User: The binder covers a patch of helices, strands and loops on the IrrE N-terminal-like domain-containing protein of Lapidilactobacillus concavus.

Target: MDDNALTFILNYAFSINVGFTLTDELSPDSPSFSLPQSKRVFVNMNWQNKKELPFIAAHELGHVLNGDNTQKLLYYTTSATRIKIENEANKTGIDLLLKFCESADLMYDNYLTFMDDFGVPKTLTTLVKKRLTEWLLQNMD

Starting binder: MEKVKEIAKKLWKERKSVAKKDGATKELIEIVKELIAALVLKYKGKDGKISKKAAKLITKAVEKFIEAEFDGGDVDDSFFDLN

Predicted complex (target, then binder):
Amino acid sequence: MDDNALTFILNYAFSINVGFTLTDELSPDSPSFSLPQSKRVFVNMNWQNKKELPFIAAHELGHVLNGDNTQKLLYYTTSATRIKIENEANKTGIDLLLKFCESADLMYDNYLTFMDDFGVPKTLTTLVKKRLTEWLLQNMD
Amino acid sequence: MEKVKEIAKKLWKERKSVAKKDGATKELIEIVKELIAALVLKYKGKDGKISKKAAKLITKAVEKFIEAEFDGGDVDDSFFDLN
């Protein structure tokens, strides 16, 4: 697990007045979560696959940054809408990790290495390829 | 869902204090409502149901949250109504 990435996400959250709690009181199979309307993120530090924690934290902060409405999702949404909201949180989360890379002068030209270092699930490979390619093009000059 | 709400109400009443900051109490209630909704969404199975194990985990998470935050004020029965 990349502690520097997780610390960056924590500091970014604090800089925009988002509460960020690293808890060790949840079971290893309990998911991390966020309260976007209350501006809070809770990261389960006991998560069974600790390599995933940087992306998990970025993804949950993504829900807060995107302004998602948890109660509406619970009561009024379709599966298609939930998938779309999760995909947007994934995109925002990847972009936050790229912002960390900018701050740390880290250059990634290999999406597999990026995904391994930050714990991005393999199901997001296509999204990572797209975001990394656009990021590399924007930072060329 | 109803079982999780009943357990959360009971734990809240057991942890209640005498502090009477109306604004802080209302803010805490809204946060707990969102917390319960977020946890239910995370634990819902493909069939839309919450297991007994998941309900216990949600209840413990809510209890730990309330212990970490200020425990005050009175709440009515609708406080834990997510449906």
């Amino acid at each position: 697990m990349d502690d520097n990435a997780l610390t960056f996400i924590l500091n970014y959250a604090f800089s925009i007045n988002v509460g960020f709690t690293l808890t060790d009181e949840l079971s290893p199979d309990s998911p991390s979560f966020s309260l976007p309307q209350s501006k809070r993120v809770f990261v389960n530090m006991n998560w069974q696959n600790k390599k995933e924690l940087p992306f998990i934290a970025a993804h949950e902060l993504g829900h807060v940054l995107n302004g998602d409405n948890t109660q509406k999702l619970l009561y009024y949404t379709t599966s298609a809408t939930r998938i779309k909201i999760e995909n947007e949180a994934n995109k925002t989360g990847i972009d936050l990790l790229l912002k960390f890379c900018e701050s740390a002068d880290l250059m990634y030209d290999n999406y597999l290495t990026f995904m391994d270092d930050f714990g991005v699930p393999k199901t997001l490979t296509t999204l990572v390829k797209k975001r990394l390619t656009e990021w590399l093009l924007q930072n060329m000059d | 869902m109803e079982k999780v709400k009943e357990i959360a109400k009971k734990l809240w009443k057991e942890r209640k204090s005498v502090a009477k900051k109306d604004g802080a109490t209302k803010e805490l209630i809204e946060i707990v409502k969102e917390l319960i909704a977020a946890l239910v969404l995370k634990y819902k199975g493909k069939d839309g149901k919450i297991s007994k194990k998941a309900a216990k985990l949600i209840t413990k998470a809510v209890e730990k949250f309330i212990e970490a935050e200020f425990d005050g004020g009175d709440v009515d029965d609708s406080f834990f109504d997510l449906n």

What lies on that surface?

Advisor: The target offers a hydrophobic strand face (Phe33, Leu35, Phe42), helical Leu73 and Leu74, and charged Arg40 and Glu60. The binder meets them mostly with its second helix, supported by its third. All structures and outcomes here are computed predictions about the interface, not measurements.

User: After the replacements K3S and A37Q, does binding go down?

Advisor: No, it is predicted to rise. In helix 2, Ala37 lies against target Thr70 and Gln71, while the longer Gln37 spans target Gln71 and Leu74. Binder Val4 and Lys5 also gain contact with target Leu74 and Tyr75. Loop position 3 makes no steady contact either way, but neither replacement is tested alone. This mutant becomes the incumbent, the best design so far.

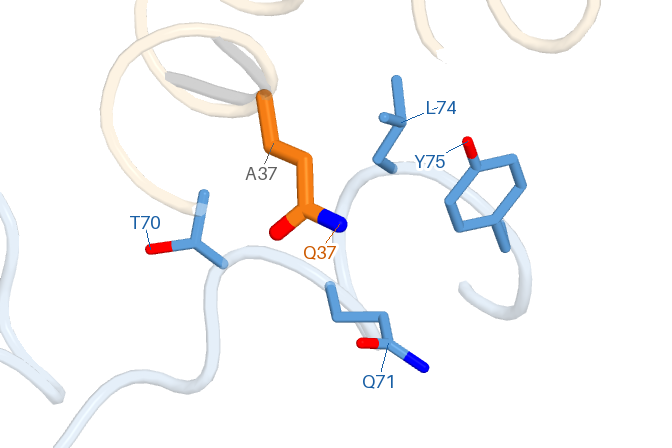
A37Q near target Thr70, Gln71, Leu74 and Tyr75, with the old side chain gray, the new one orange and target residues blue. Each close-up shows one of several predicted models, with close polar atoms joined by dashes; the description keeps to bonds found in a majority of the models.

User: Is L41Y tolerated without loss of affinity?

Advisor: No, predicted affinity falls. Leu41, in helix 2, nestles against target Leu73 and Leu74. Tyrosine keeps those contacts, reaches target Arg82 and hydrogen-bonds to target Glu86, but the binder shifts, suggesting an awkward fit for the ring.

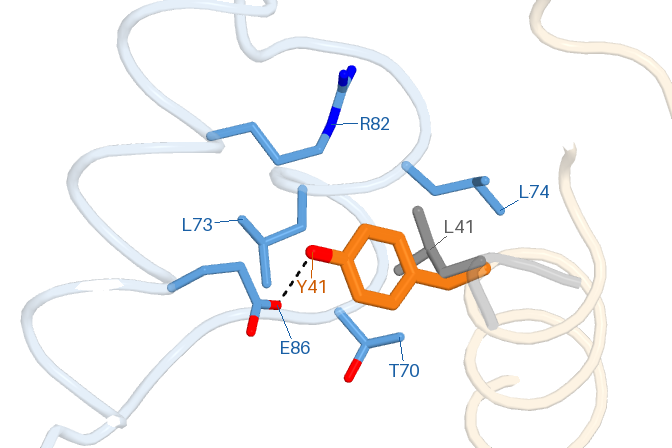
L41Y with target Leu73, Leu74, Arg82 and Glu86.

User: How would binding shift with L41V?

Advisor: It would likely weaken. Valine touches the same target leucines and adds a backbone hydrogen bond to target Arg82. Being shorter and less suited to helices, it may fit less snugly than leucine.

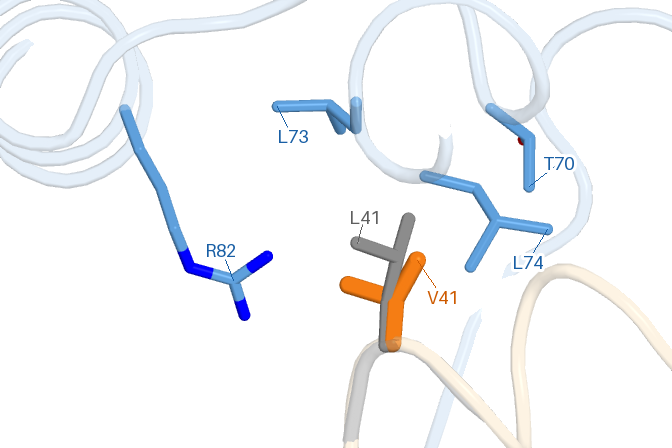
L41V with target Leu73, Leu74 and Arg82.

User: Up, down or flat: binding after K64R and L82V?

Advisor: About flat, as modelled. In helix 3, arginine preserves lysine's salt bridge to target Glu25. In the tail, valine loses leucine's contact with target Thr21. The incumbent stays.

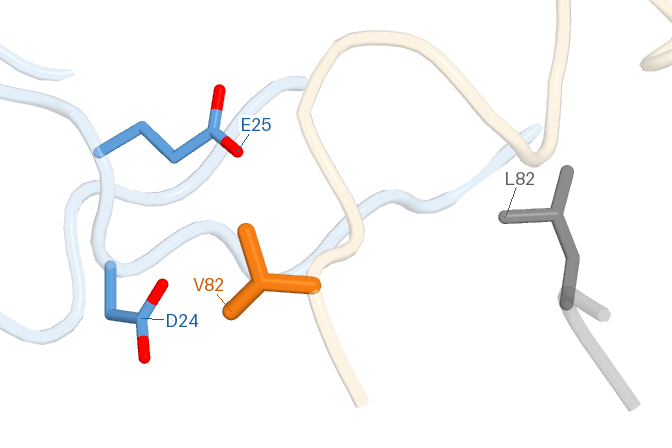
L82V near target Asp24 and Glu25, with the old binder laid onto the new pose.

User: What is the expected outcome of L39W with K44A?

Advisor: Probably much diminished binding. Leu39, in helix 2, rests on target Phe33, and loop residue Lys44 sits near the like-charged target Arg82. The mutant cannot be placed reliably. Tryptophan may be too bulky, but either replacement could be responsible.

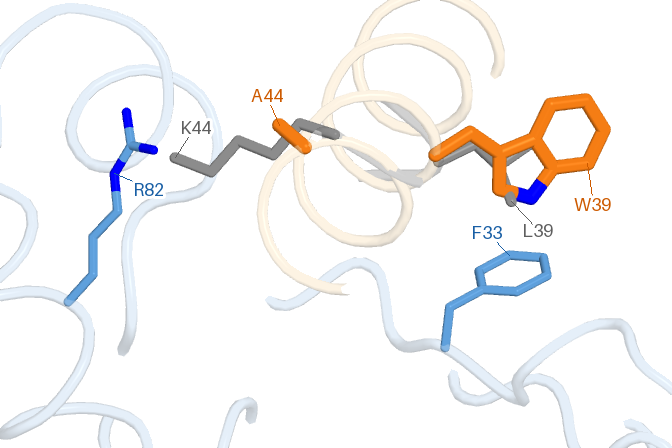
L39W and K44A with target Phe33 and Arg82.

User: Do E34A and K53Y sacrifice binding strength?

Advisor: Yes, heavily in the prediction, which yields no dependable arrangement. Glu34, in helix 2, hydrogen-bonds to target Gln37, Ser38 and Thr70, which alanine's side chain cannot do. Lys53, in helix 3, only grazes target Asp29. Losing the glutamate is the likelier cause, though it is not isolated.

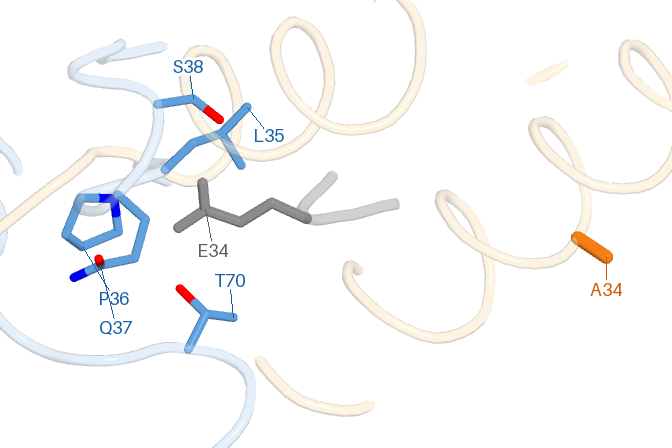
E34A near target Leu35, Gln37, Ser38 and Thr70, with the mutant laid onto the earlier pose.

User: After A8W and K42W, does binding go down?

Advisor: Yes, predicted binding drops sharply. Lys42, in helix 2, forms a salt bridge with target Glu60, hydrogen-bonds to the target's Ser32 backbone and touches its Pro31 and Phe33. Uncharged tryptophan keeps only the proline contact. In helix 1, Ala8 brushes target Leu74 and Tyr75, while Trp8 has no steady partner. The binder shifts and its Tyr43 lets go of target Ser30 and Pro31; both replacements may contribute.

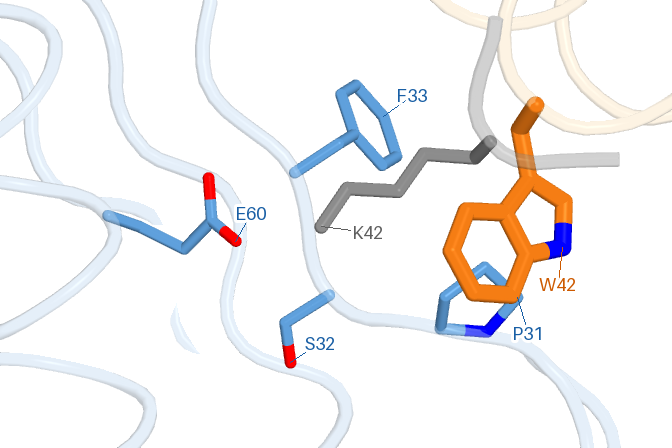
K42W with target Pro31, Ser32, Phe33 and Glu60.

User: Is L35M tolerated without loss of affinity?

Advisor: Yes, and predicted affinity even improves. The binder's Leu35, in helix 2, touches target Phe33 and Leu35. Methionine keeps both and reaches target Phe42, so its long, flexible chain probably fills this hydrophobic patch better. This mutant is the new incumbent.

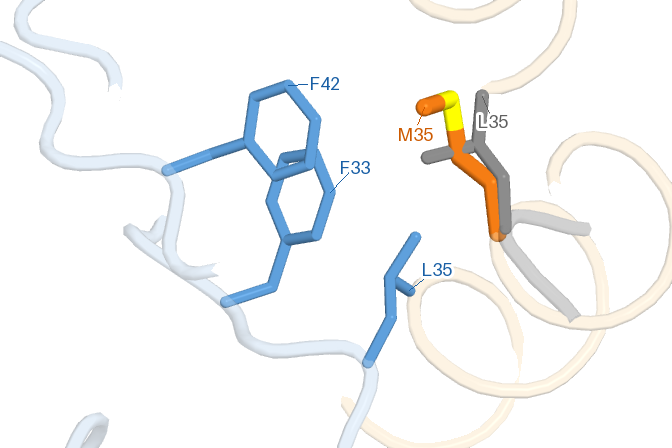
L35M with target Phe33, Leu35 and Phe42.

User: How would binding shift with F65D?

Advisor: It would likely weaken greatly. Phe65, in helix 3, lies against target Phe42, where a small, charged aspartate is a poor match and makes no steady contact. The binder moves, and its Val4 and Lys5 leave target Leu74 and Tyr75.

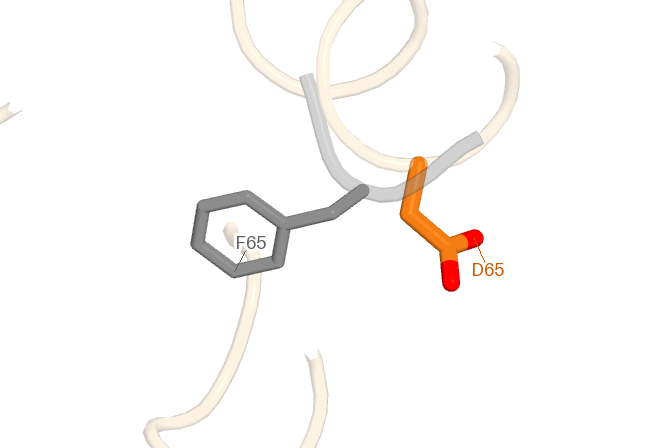
F65D, with the old binder laid onto the new pose.

User: Up, down or flat after L39F?

Advisor: Down, as computed. Phenylalanine contacts target Phe33 just as leucine does, so the contacts don't explain the loss. The rigid ring may fit less well.

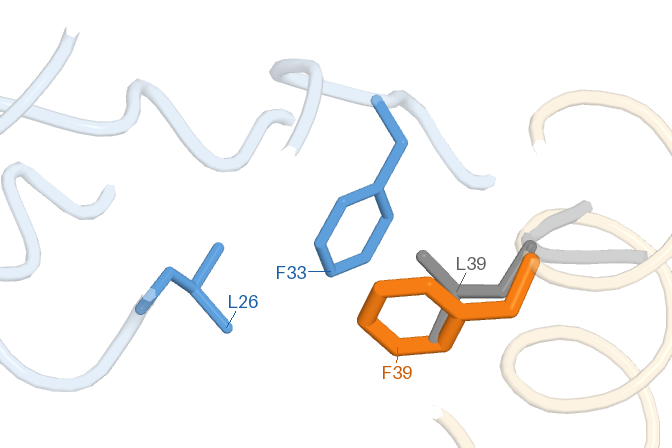
L39F with target Leu26 and Phe33.

User: What is the expected outcome of I31G?

Advisor: Probably diminished binding. Ile31, in helix 2, leans on target Arg40, whereas glycine merely skims target Leu35 and Ser38. Removing the side chain gives up packing and may loosen the helix.

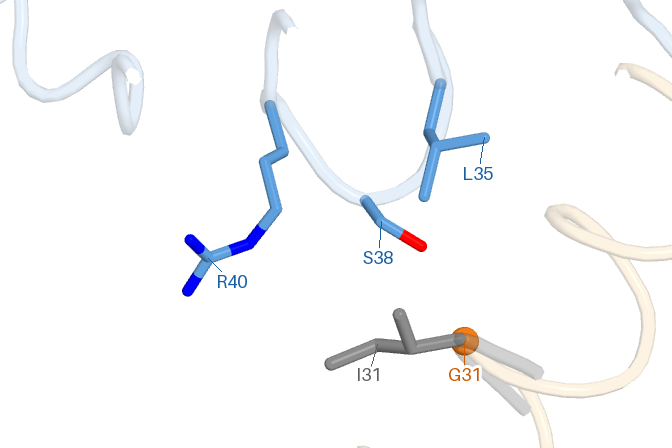
I31G with target Leu35, Ser38 and Arg40.

User: Does L39F with E69D sacrifice binding strength?

Advisor: Yes, predicted strength falls. Phe39 again meets target Phe33. In helix 3, Glu69 forms a salt bridge with target Arg40 that the shorter aspartate loses. Since L39F alone also does worse, the cost of E69D is unclear.

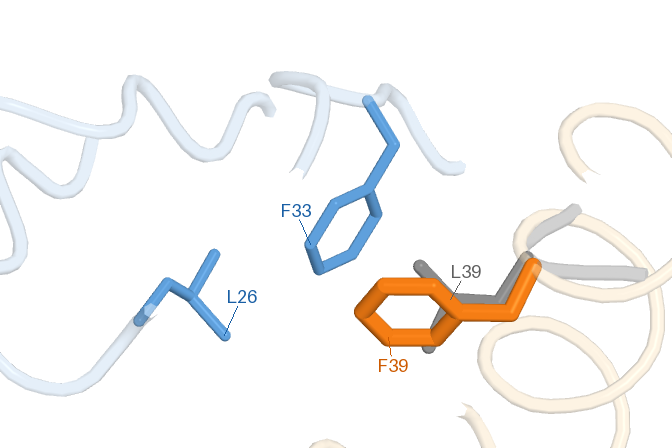
L39F in the double mutant, with target Leu26 and Phe33.

User: After K64R alone, does binding go down?

Advisor: No, it is predicted to stay about level. Lys64 now hardly reaches target Glu25, and arginine makes no steady contact, so little changes. The incumbent stays.

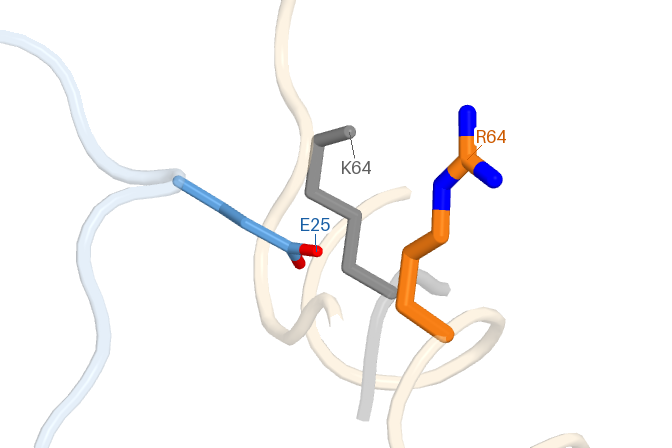
K64R with target Glu25.

User: Is I29L tolerated without loss of affinity?

Advisor: Yes, and modelled affinity improves. Neither residue at this helix 2 position steadily touches the target, so contacts offer no explanation. Leucine favors helices and may steady the binder. This mutant becomes the incumbent.

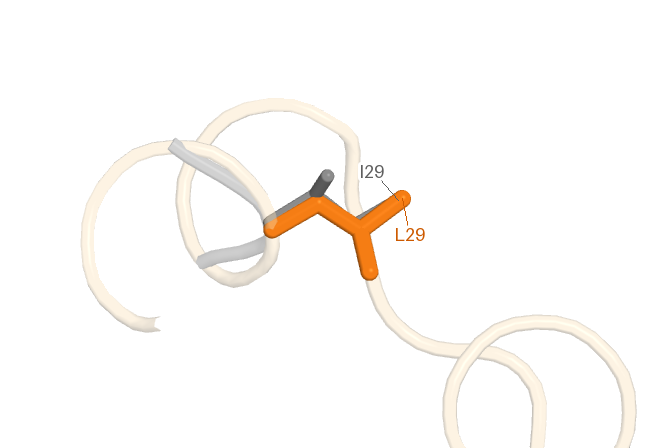
I29L in the binder.

User: How would binding shift if this incumbent took on K64R?

Advisor: It would likely weaken greatly. Where lysine grazes target Glu25, arginine lies against it and hydrogen-bonds to its backbone. Meanwhile, binder Lys5 loses its hydrogen bond to target Tyr75, binder Lys9 its contact there, and binder Glu34 its hydrogen bond to target Thr70. Given the earlier neutral results, the effect seems to depend on the surrounding design.

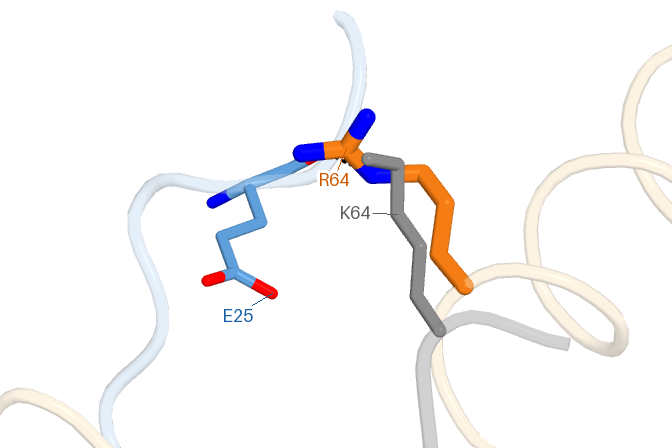
K64R in the Leu29 binder, with target Glu25.

User: Up, down or flat after K5L?

Advisor: Far down, as predicted. Lys5, in helix 1, lies along target Tyr75 and hydrogen-bonds to its backbone. Leucine does neither, and binder Val4 and Lys9 lose their contacts too, suggesting that the lysine anchors this helix.

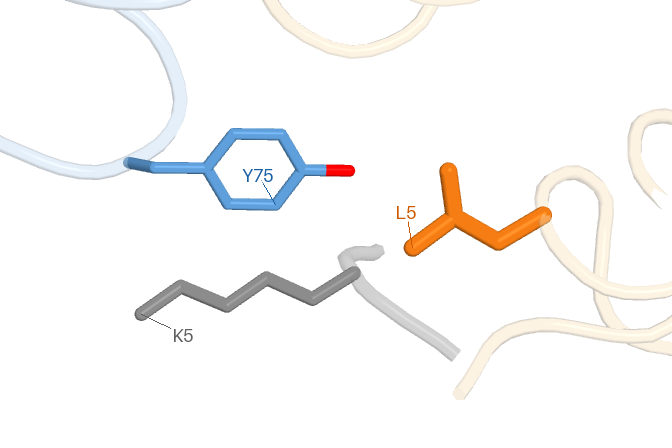
K5L near target Tyr75, with the old binder laid onto the new pose.

User: What is the expected outcome of I7A?

Advisor: Probably diminished binding. Neither residue steadily contacts the target, yet the binder shifts and its Val4 and Lys5 leave target Leu74 and Tyr75. Isoleucine may brace helix 1 from within.

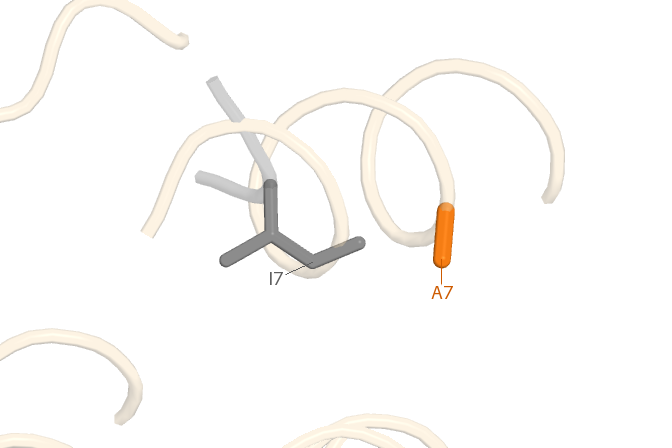
I7A, with the old binder laid onto the new pose.

User: Does K33Q sacrifice binding strength?

Advisor: Yes, the predicted loss is large, and the mutant has no reliable placement. Lys33, in helix 2, only brushes target Gln71, which hardly accounts for this.

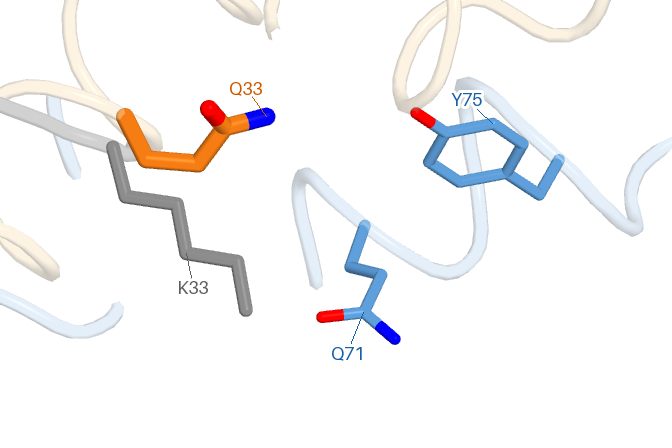
K33Q near target Gln71 and Tyr75, with the mutant laid onto the earlier pose.

User: After T25S, does binding go down?

Advisor: No, computed binding stays about level. Both are small hydroxyl-bearing residues, and neither steadily contacts the target from this loop. The incumbent stays.

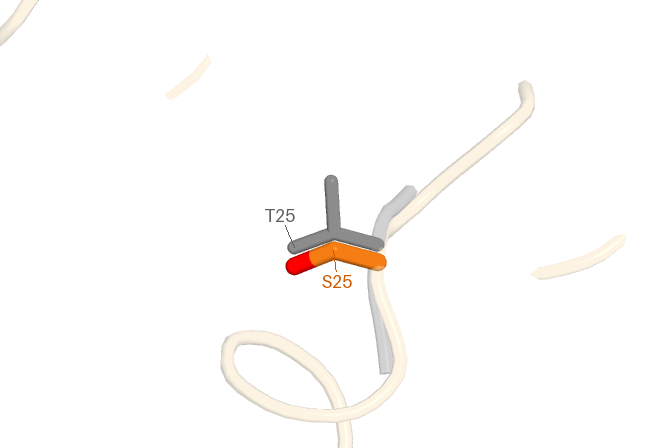
T25S in the binder.

User: Which design is best overall, and what does this target want?

Advisor: The best carries K3S, I29L, L35M and A37Q. Its interface is confidently modelled, and its predicted binding is far better than the start's.

Final binder: MESVKEIAKKLWKERKSVAKKDGATKELLEIVKEMIQALVLKYKGKDGKISKKAAKLITKAVEKFIEAEFDGGDVDDSFFDLN

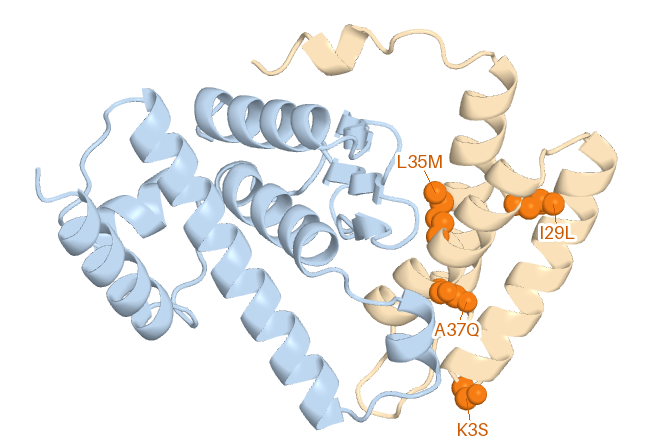
The final complex, target pale blue and binder pale orange, with side chains that differ from the start as orange spheres.

The predictions favor well-fitted hydrophobic side chains on the binder: Met35, Leu39 and Phe65 over the target's Phe33, Leu35 and Phe42, Leu41 against its Leu73 and Leu74, and Ile31 against its Arg40.

Around these, they favor long polar side chains, notably Lys5 on target Tyr75. Glu34 at the target's Gln37–Ser38 loop, Lys42 at its Glu60, Glu69 at its Arg40 and Gln37 at its Gln71 and Leu74 also look useful, though each is changed only alongside another position. Ile7, Leu29 and Lys33 appear to matter despite little or no target contact.

They disfavor aromatic rings at binder positions 39 and 41, valine at 41, glycine at 31, aspartate at 65 and, once Leu29 is present, arginine at 64. An added hydrogen bond does not by itself improve predicted binding, particularly when contacts elsewhere slip.